# Side chain choices in a minibinder for a CheW-like domain

The target is a CheW-like domain-containing protein from Gemmatimonadota, and the sequence here may be just one domain of it. The site spans strands and adjoining loops, where leucine, isoleucine and proline lie among charged residues, most of them positive.

Target sequence: MKGYLLVRSEGKSYGLPVGRVLEVGDATEVLSIPRKLPAVRGLTPLRGRLVPLIHLGAFLSGRPAPAVEGVLTVVLVELAGKQVAFEVDDADAVVREEPLPVPRGQTLPWAAGVAERESGLVPILDLDALGDRI

Starting minibinder, 92 residues: GEYVPKLYDVNGVPLQVVGEAGRREAVASLKRFIEEARRIVGPENVRELEAFVRFLERAEIERHANEEFQDEVERRLDALLERLIEASRRRQ

The two are predicted to dock like this:
């Protein structure tokens, strides 16, 4: 199936290629670790496995994951042969259309394309490019 | 060049394993992680990490080797965490 899952992180919208999305779910437990990237909160158990839990917006901007309490919405994705959980504010809907090319003159090294939405252009993430950073 | 730490504690402060206070904090952080992980993946899958923590507790490091030791700890910890993650997949 072609398309992308719309998610929000820190009030901004992003598209995750649906072919790389394994599950939308909740993280109820975070095992804090010494971490290489400030956006990584730690490991979270999902279906009996431990996967890295990464705050999406913080990761894209190179910032620490903000303090948070309670159950976190996560999107389990496959990238570079690994599984990671991206923490998001929410996961909205799957939009089944092809993304457009990134506009000329813009540099979004982690975007594979854009989607036109009423709110503006929504970057569609290049999960292979992001996987090189994890 | 200036040392640039690659690991951060739970508060976002760079994790250092040189010096008494830094090492003590790193050990405490890893012990908390191991206790939680043990419950999820079982005691056999955290034994390497437990051994690494004991090594870290007992290490005697001269000042001239501080940066090299920090780099080695980071590399070993990364490898151990990857093995733990992979082992957690085999239990499902």
């Amino acid at each position: 199936m072609k398309g992308y899952l719309l998610v929000r992180s820190e009030g901004k919208s992003y598209g995750l290629p649906v072919g790389r999305v394994l599950e939308v779910g909740d993280a109820t437990e975070v095992l804090s670790i010494p971490r290489k990237l400030p956006a990584v909160r730690g490991l979270t158990p999902l279906r009996g496995r431990l996967v890295p839990l990464i705050h999406l917006g913080a990761f894209l901007s190179g910032r620490p994951a903000p303090a948070v309490e309670g159950v976190l919405t996560v999107v389990l994705v496959e990238l570079a042969g690994k599984q990671v959980a991206f923490e998001v504010d929410d996961a909205d809907a799957v939009v089944r259309e092809e993304p457009l090319p990134v506009p000329r003159g813009q540099t979004l090294p982690w975007a594979a394309g854009v989607a036109e939405r009423e709110s503006g252009l929504v970057p569609i993430l290049d999960l292979d490019a992001l996987g090189d950073r994890i | 060049g200036e040392y640039v730490p690659k690991l951060y504690d739970v508060n976002g402060v760079p994790l250092q394993v040189v010096g008494e206070a830094g090492r003590r904090e790193a050990v405490a952080s890893l012990k908390r992680f191991i206790e939680e992980a043990r419950r999820i993946v079982g005691p056999e899958n955290v034994r390497e990490l437990e051994a690494f923590v004991r090594f870290l507790e007992r290490a005697e490091i001269e000042r001239h080797a501080n940066e090299e030791f920090q780099d080695e700890v980071e590399r070993r910890l990364d490898a151990l965490l990857e093995r733990l993650i992979e082992a957690s997949r085999r239990r499902q």

All structures and changes in binding described here are predicted by a computational model, not measured. Each variant is compared with the parent, the best design so far, and replaces it only if it brings a predicted gain. Substitutions always refer to the binder.

## Val41Tyr

Q: Val41, on the binder's first helix, rests against target Leu50. What happens with a tyrosine here?

A: The result is a large predicted loss, and the binder can no longer be placed reliably on the target. The long aromatic side chain probably needs more room than this position offers.

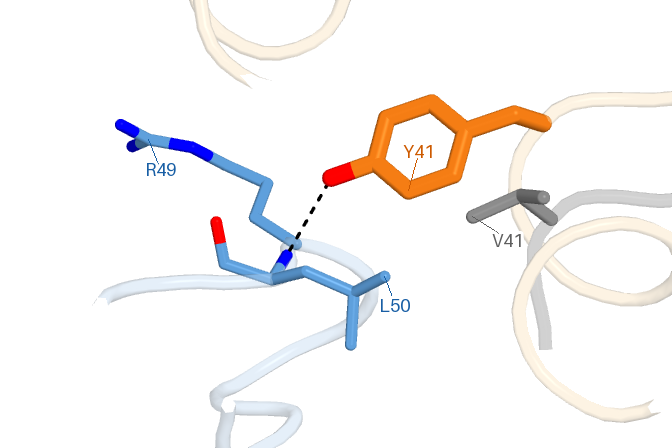
Val41Tyr near target Arg49 and Leu50, with the old side chain gray, the new one orange and target residues blue. Dashes in these pictures mark polar contacts in a single prediction; some don't hold up in repeat predictions, and the text doesn't count them.

## Arg39Glu

Q: Binder Arg39, on the same helix, forms a salt bridge with target Glu29. What does glutamate do in its place?

A: It brings a large predicted loss, with no dependable model of the complex. Two negative charges would now face each other, so repulsion is a likely cause.

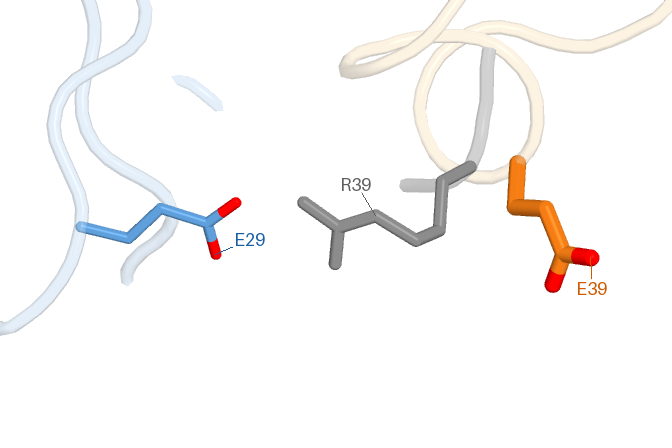
Arg39Glu, laid onto the parent's pose, with target Glu29.

## Phe33Ile

Q: Phe33, on the binder's first helix, lies against target Leu31, Ser32, Ile33 and Leu43. How does isoleucine compare?

A: This is a predicted loss. Isoleucine keeps the other contacts but misses target Leu43, and binder Ile40 leaves target Leu31 and Pro45. A new hydrogen bond from binder Gln92 to the backbone of target Gly48 does not compensate. The phenyl ring seems to fill this hydrophobic patch better.

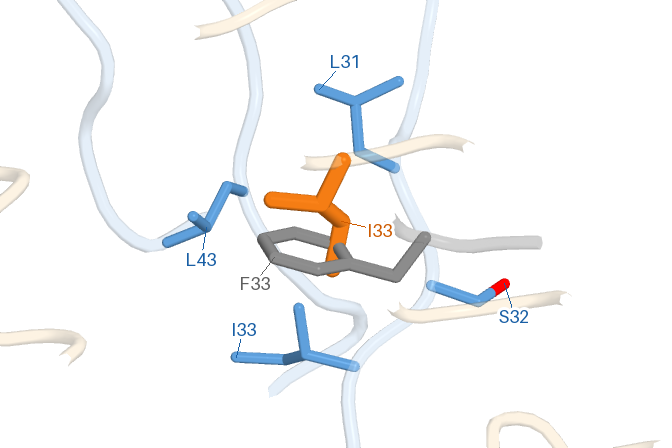
Phe33Ile with target Leu31, Ser32, Ile33 and Leu43.

## Val41Leu

Q: Suppose binder Val41, in contact with target Leu50, becomes leucine. What follows?

A: A predicted loss follows. Leucine still meets target Leu50, but binder Leu84 no longer does, and binder Glu36 comes near the like charge of target Glu29. Taken with the tyrosine variant, this suggests that extra bulk here disturbs the surrounding fit.

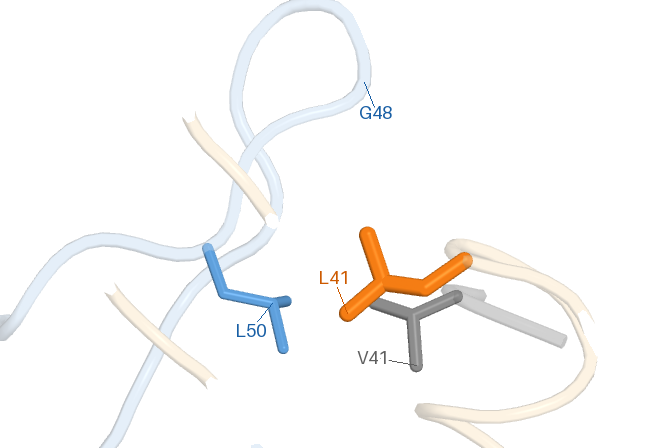
Val41Leu beside target Gly48 and Leu50.

## Ser88Tyr

Q: On the binder's fourth helix, Ser88 touches target Arg49 and Leu50 and hydrogen bonds to the latter's backbone. What does tyrosine change?

A: Predicted binding is about the same, so the parent stays. Tyrosine gives up the hydrogen bond while extending to target Pro45 and Gly48, and binder Ile40 loses its hold on target Pro45 and Leu50. The contacts made and broken may roughly cancel.

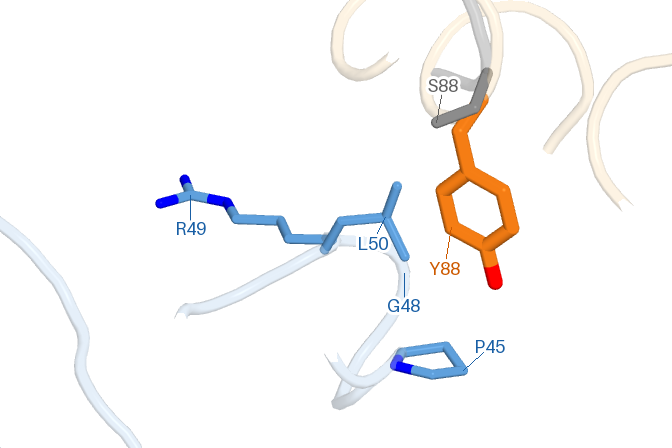
Ser88Tyr with target Pro45, Gly48, Arg49 and Leu50, the parent laid onto the variant's pose.

## Ile85Trp

Q: Binder Ile85, also on the fourth helix, sits against target Leu43 and Pro52. How does tryptophan fare?

A: The predicted loss is large, and no convincing bound arrangement emerges. Tryptophan is suitably hydrophobic, but its rigid double ring may keep the helix from settling onto the target.

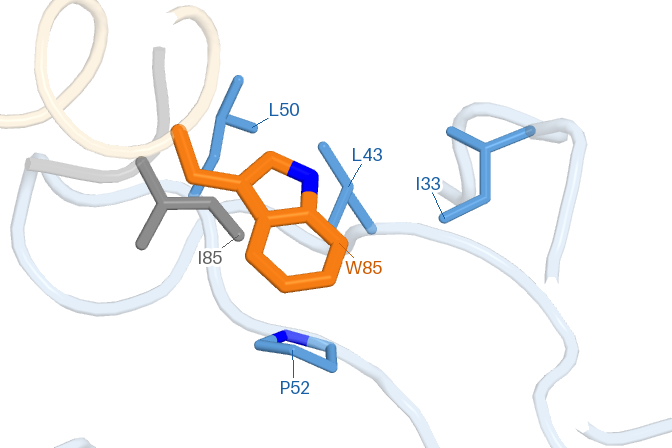
Ile85Trp among target Ile33, Leu43, Leu50 and Pro52.

## Ile40Trp

Q: Binder Ile40, on the first helix, contacts target Leu31, Pro45 and Leu50. What does tryptophan do here?

A: It gives a predicted gain and is carried forward. The ring covers target Pro45, Gly48 and Leu50. Elsewhere, binder Ser29 meets target Pro34 and binder Leu30 and Leu81 meet target Ile33, although binder Leu84 leaves target Leu50. Because glycine has no side chain, the surface at target Gly48 may have room for a broad, flat ring.

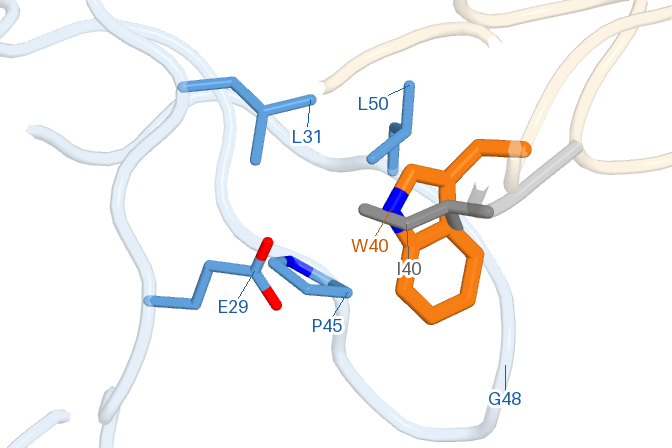
Ile40Trp with target Leu31, Pro45, Gly48 and Leu50.

## Ser29Asp

Q: Ser29, on the binder's first helix, now touches target Pro34. What if it becomes aspartate?

A: The variant shows a predicted loss. Aspartate makes no lasting contact with the target. Proline offers a carboxylate neither a positive charge nor a hydrogen bond donor, so the side chain probably prefers water.

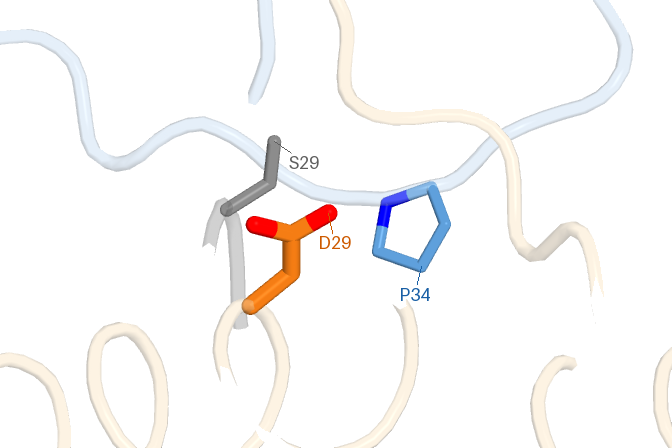
Ser29Asp near target Pro34.

## Leu77Trp

Q: Binder Leu77, on the fourth helix, leans on target Ile33 and Pro34. What comes of tryptophan?

A: The outcome is a predicted loss. Tryptophan keeps target Ile33 and hydrogen bonds to the backbone of target Pro34, but binder Val10, Leu15 and Leu30 lose contacts along that same target loop. The added bond apparently comes at the expense of nearby packing.

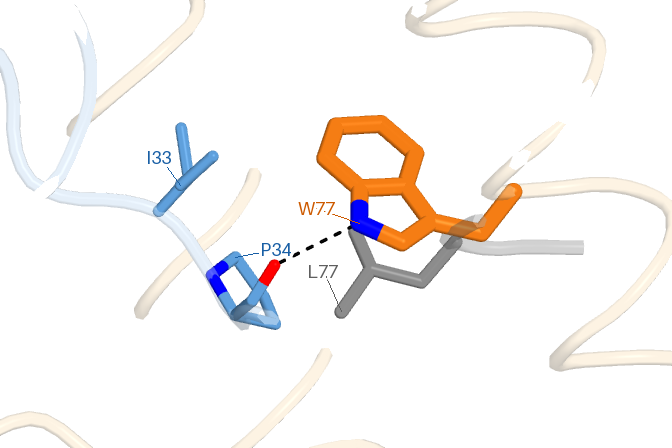
Leu77Trp with target Ile33 and Pro34.

## Leu81Arg

Q: One helical turn along, binder Leu81 also touches target Ile33. How does arginine do?

A: Arginine causes a large predicted loss and leaves the binder's placement uncertain. It would bring a charge into a hydrophobic contact, near target Arg35 and Lys36, so both burial and repulsion could count against it.

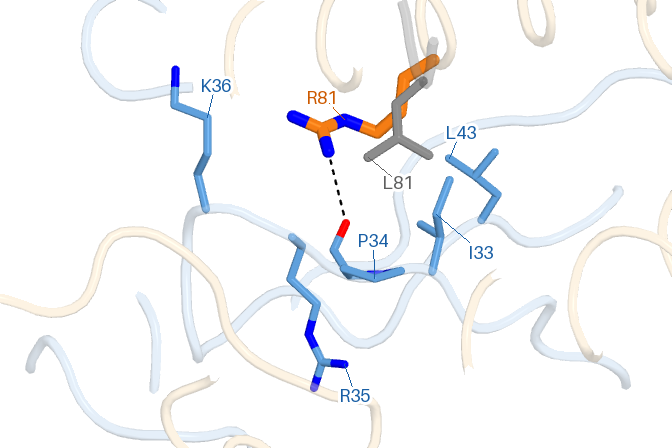
Leu81Arg among target Ile33, Pro34, Arg35, Lys36 and Leu43.

## Val18Ala

Q: Val18 lies in a binder loop and has no persistent contact with the target. What is the effect of alanine?

A: There is a predicted gain, and this variant becomes the parent. Alanine makes no regular contact either, so the contacts do not explain the result.

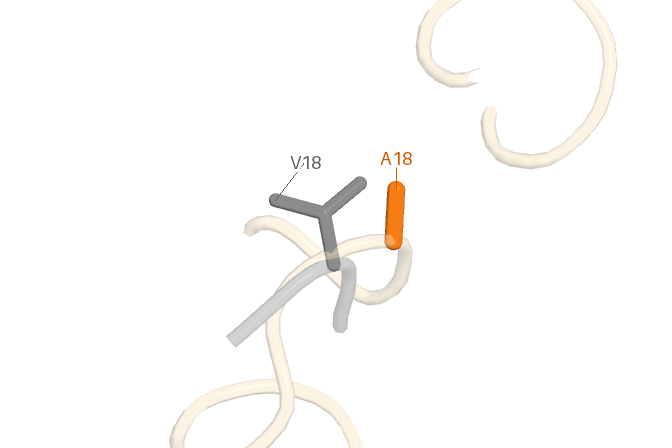
Val18Ala, with no target residue close enough to show.

## Phe33Tyr

Q: In this parent, binder Phe33 contacts target Leu31, Ile33 and Leu43. What happens when tyrosine adds a hydroxyl?

A: A large predicted loss results. The ring leaves those hydrophobic partners for target Ser32 and Pro34, and binder Ser29 and Leu30 lose contacts too. The hydroxyl is probably costly to bury. Alongside the isoleucine variant, this points to a need for both reach and a nonpolar tip.

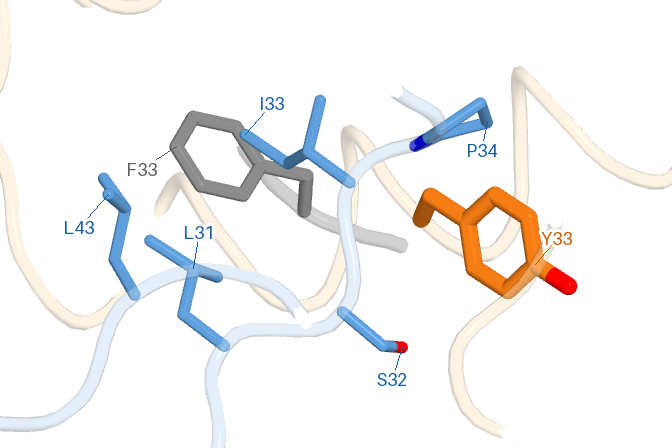
Phe33Tyr with target Leu31, Ser32, Ile33, Pro34 and Leu43.

## Ala37Asn

Q: Binder Ala37, on the first helix, only grazes target Leu31. What does asparagine bring?

A: It brings a large predicted loss, with no trustworthy docked structure. Lying between binder Phe33 and Trp40 on one face of the helix, this position may have neither the space nor the partners for a polar amide.

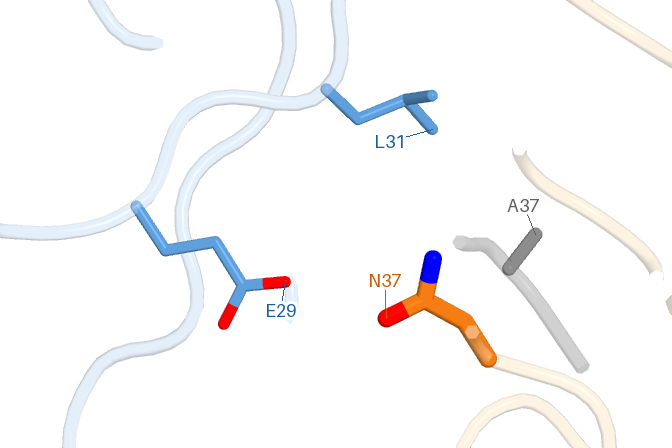
Ala37Asn near target Glu29 and Leu31.

## Asn11Val

Q: Asn11, in a binder loop, brushes target Pro64. How does valine compare?

A: Here the predicted loss is large. The binder shifts, valine just skims target Arg35, and binder Tyr8 loses its backbone hydrogen bond to that arginine. Asparagine can adopt backbone shapes that branched valine resists, so the substitution may reshape the loop.

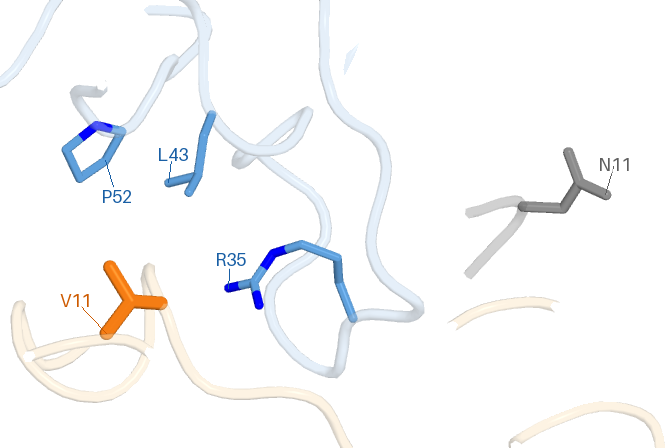
Asn11Val with target Arg35, Leu43 and Pro52, the parent laid onto the variant's pose.

## Val10Pro

Q: In the same loop, binder Val10 rests on target Ser32. What about proline?

A: Proline gives a predicted loss. It keeps the contact with target Ser32 and has a backbone hydrogen bond to target Arg35, so the contacts offer no clear explanation. Its ring may restrict the loop unfavorably.

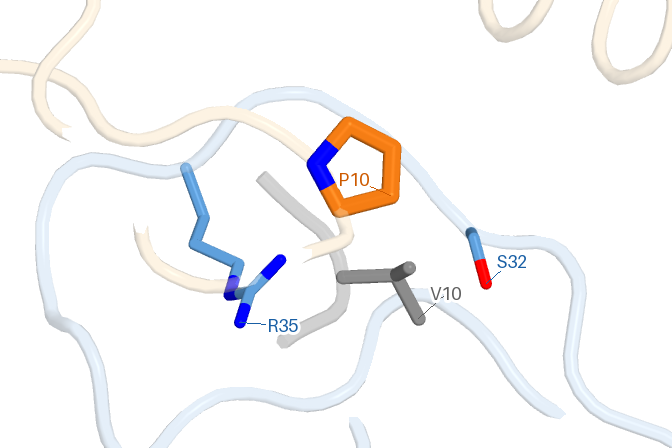
Val10Pro with target Ser32 and Arg35.

## Trp40Lys

Q: Binder Trp40 covers target Pro45, Gly48 and Leu50. What happens with lysine?

A: The variant suffers a large predicted loss, and its position on the target is unresolved. Isoleucine and tryptophan both supply nonpolar surface here, which a slender, charged lysine probably cannot replace.

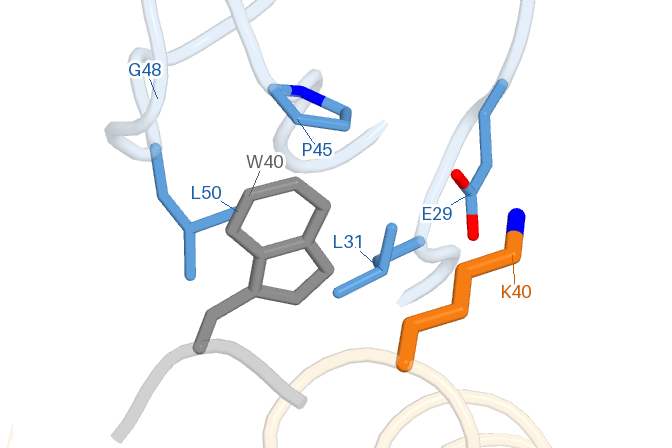
Trp40Lys, laid onto the parent's pose, with target Leu31, Pro45, Gly48 and Leu50.

## Arg39Lys

Q: Binder Arg39 pairs with target Glu29. How does lysine serve in its place?

A: Predicted binding is essentially unchanged, and the parent keeps arginine. Lysine hardly reaches target Glu29, so a close salt bridge appears dispensable. Given the glutamate variant, the sign of the charge seems to matter more.

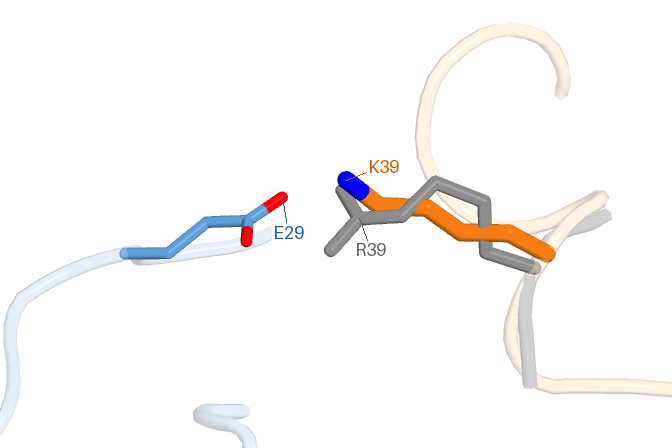
Arg39Lys beside target Glu29.

## Ala26Tyr

Q: Ala26, on the binder's first helix, makes only glancing contact with target Pro34. What does tyrosine do?

A: The substitution yields a predicted gain and is kept. Tyrosine lies against target Pro34, and the favorable pairing of an aromatic face with a proline ring is a likely reason. Other contacts rearrange: binder Tyr8 trades target Lys36 for target Pro64, binder Val10 reaches target Val30, and binder Leu77 leaves target Pro34.

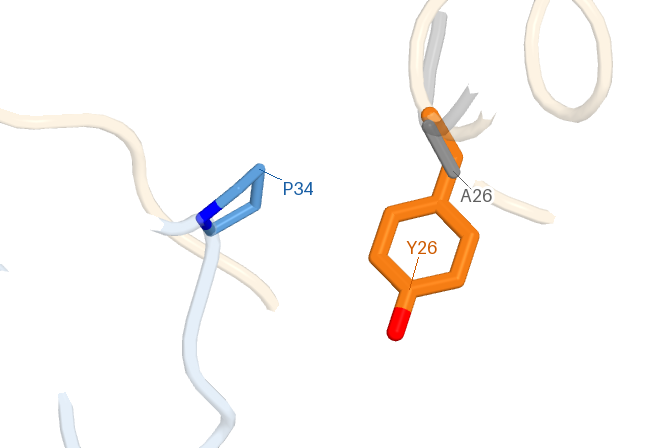
Ala26Tyr with target Pro34.

## The resulting design

The best design overall carries Ile40Trp, Val18Ala and Ala26Tyr. Together they give a large predicted gain over the start, with a confidently modelled interface.

Final sequence: GEYVPKLYDVNGVPLQVAGEAGRREYVASLKRFIEEARRWVGPENVRELEAFVRFLERAEIERHANEEFQDEVERRLDALLERLIEASRRRQ

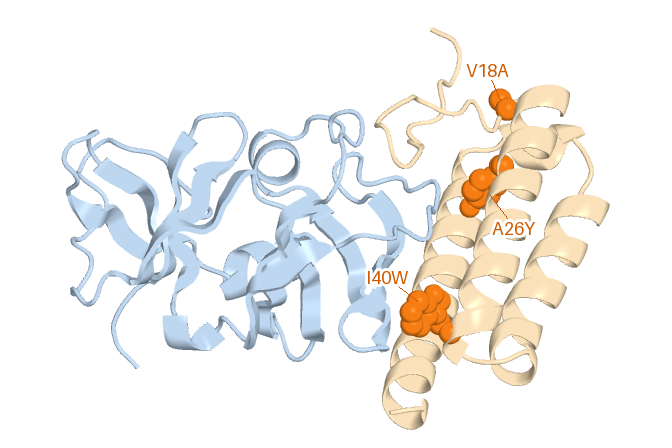
The whole final complex, with the target pale blue, the binder pale orange and the side chains that differ from the start as orange spheres.

## What this target wants from a binder

The predictions favor nonpolar cover for target Leu31, Ile33, Pro34, Leu43, Pro45 and Leu50. On the binder's first helix, that means phenylalanine at 33, tryptophan at 40 and the ring of tyrosine at 26. On its fourth helix, they favor keeping the aliphatic Leu77, Leu81 and Ile85.

Around this core, binder position 39 accepts arginine or lysine near target Glu29, and position 88 accepts serine or tyrosine. The binder loop whose Tyr8 bonds to the backbone of target Arg35 does better with Val10 and Asn11 left in place. Alanine is preferred to valine at binder position 18, for no evident reason at the interface.

The predictions argue against extra bulk at binder positions 41, 77 and 85, negative charge at 29 and 39, and positive charge at 40 and 81. They also disfavor added polar groups at 33 and 37, and a shorter side chain at 33. Large rings appear to help where the target leaves room for them, and to hurt where they displace packing that is already there.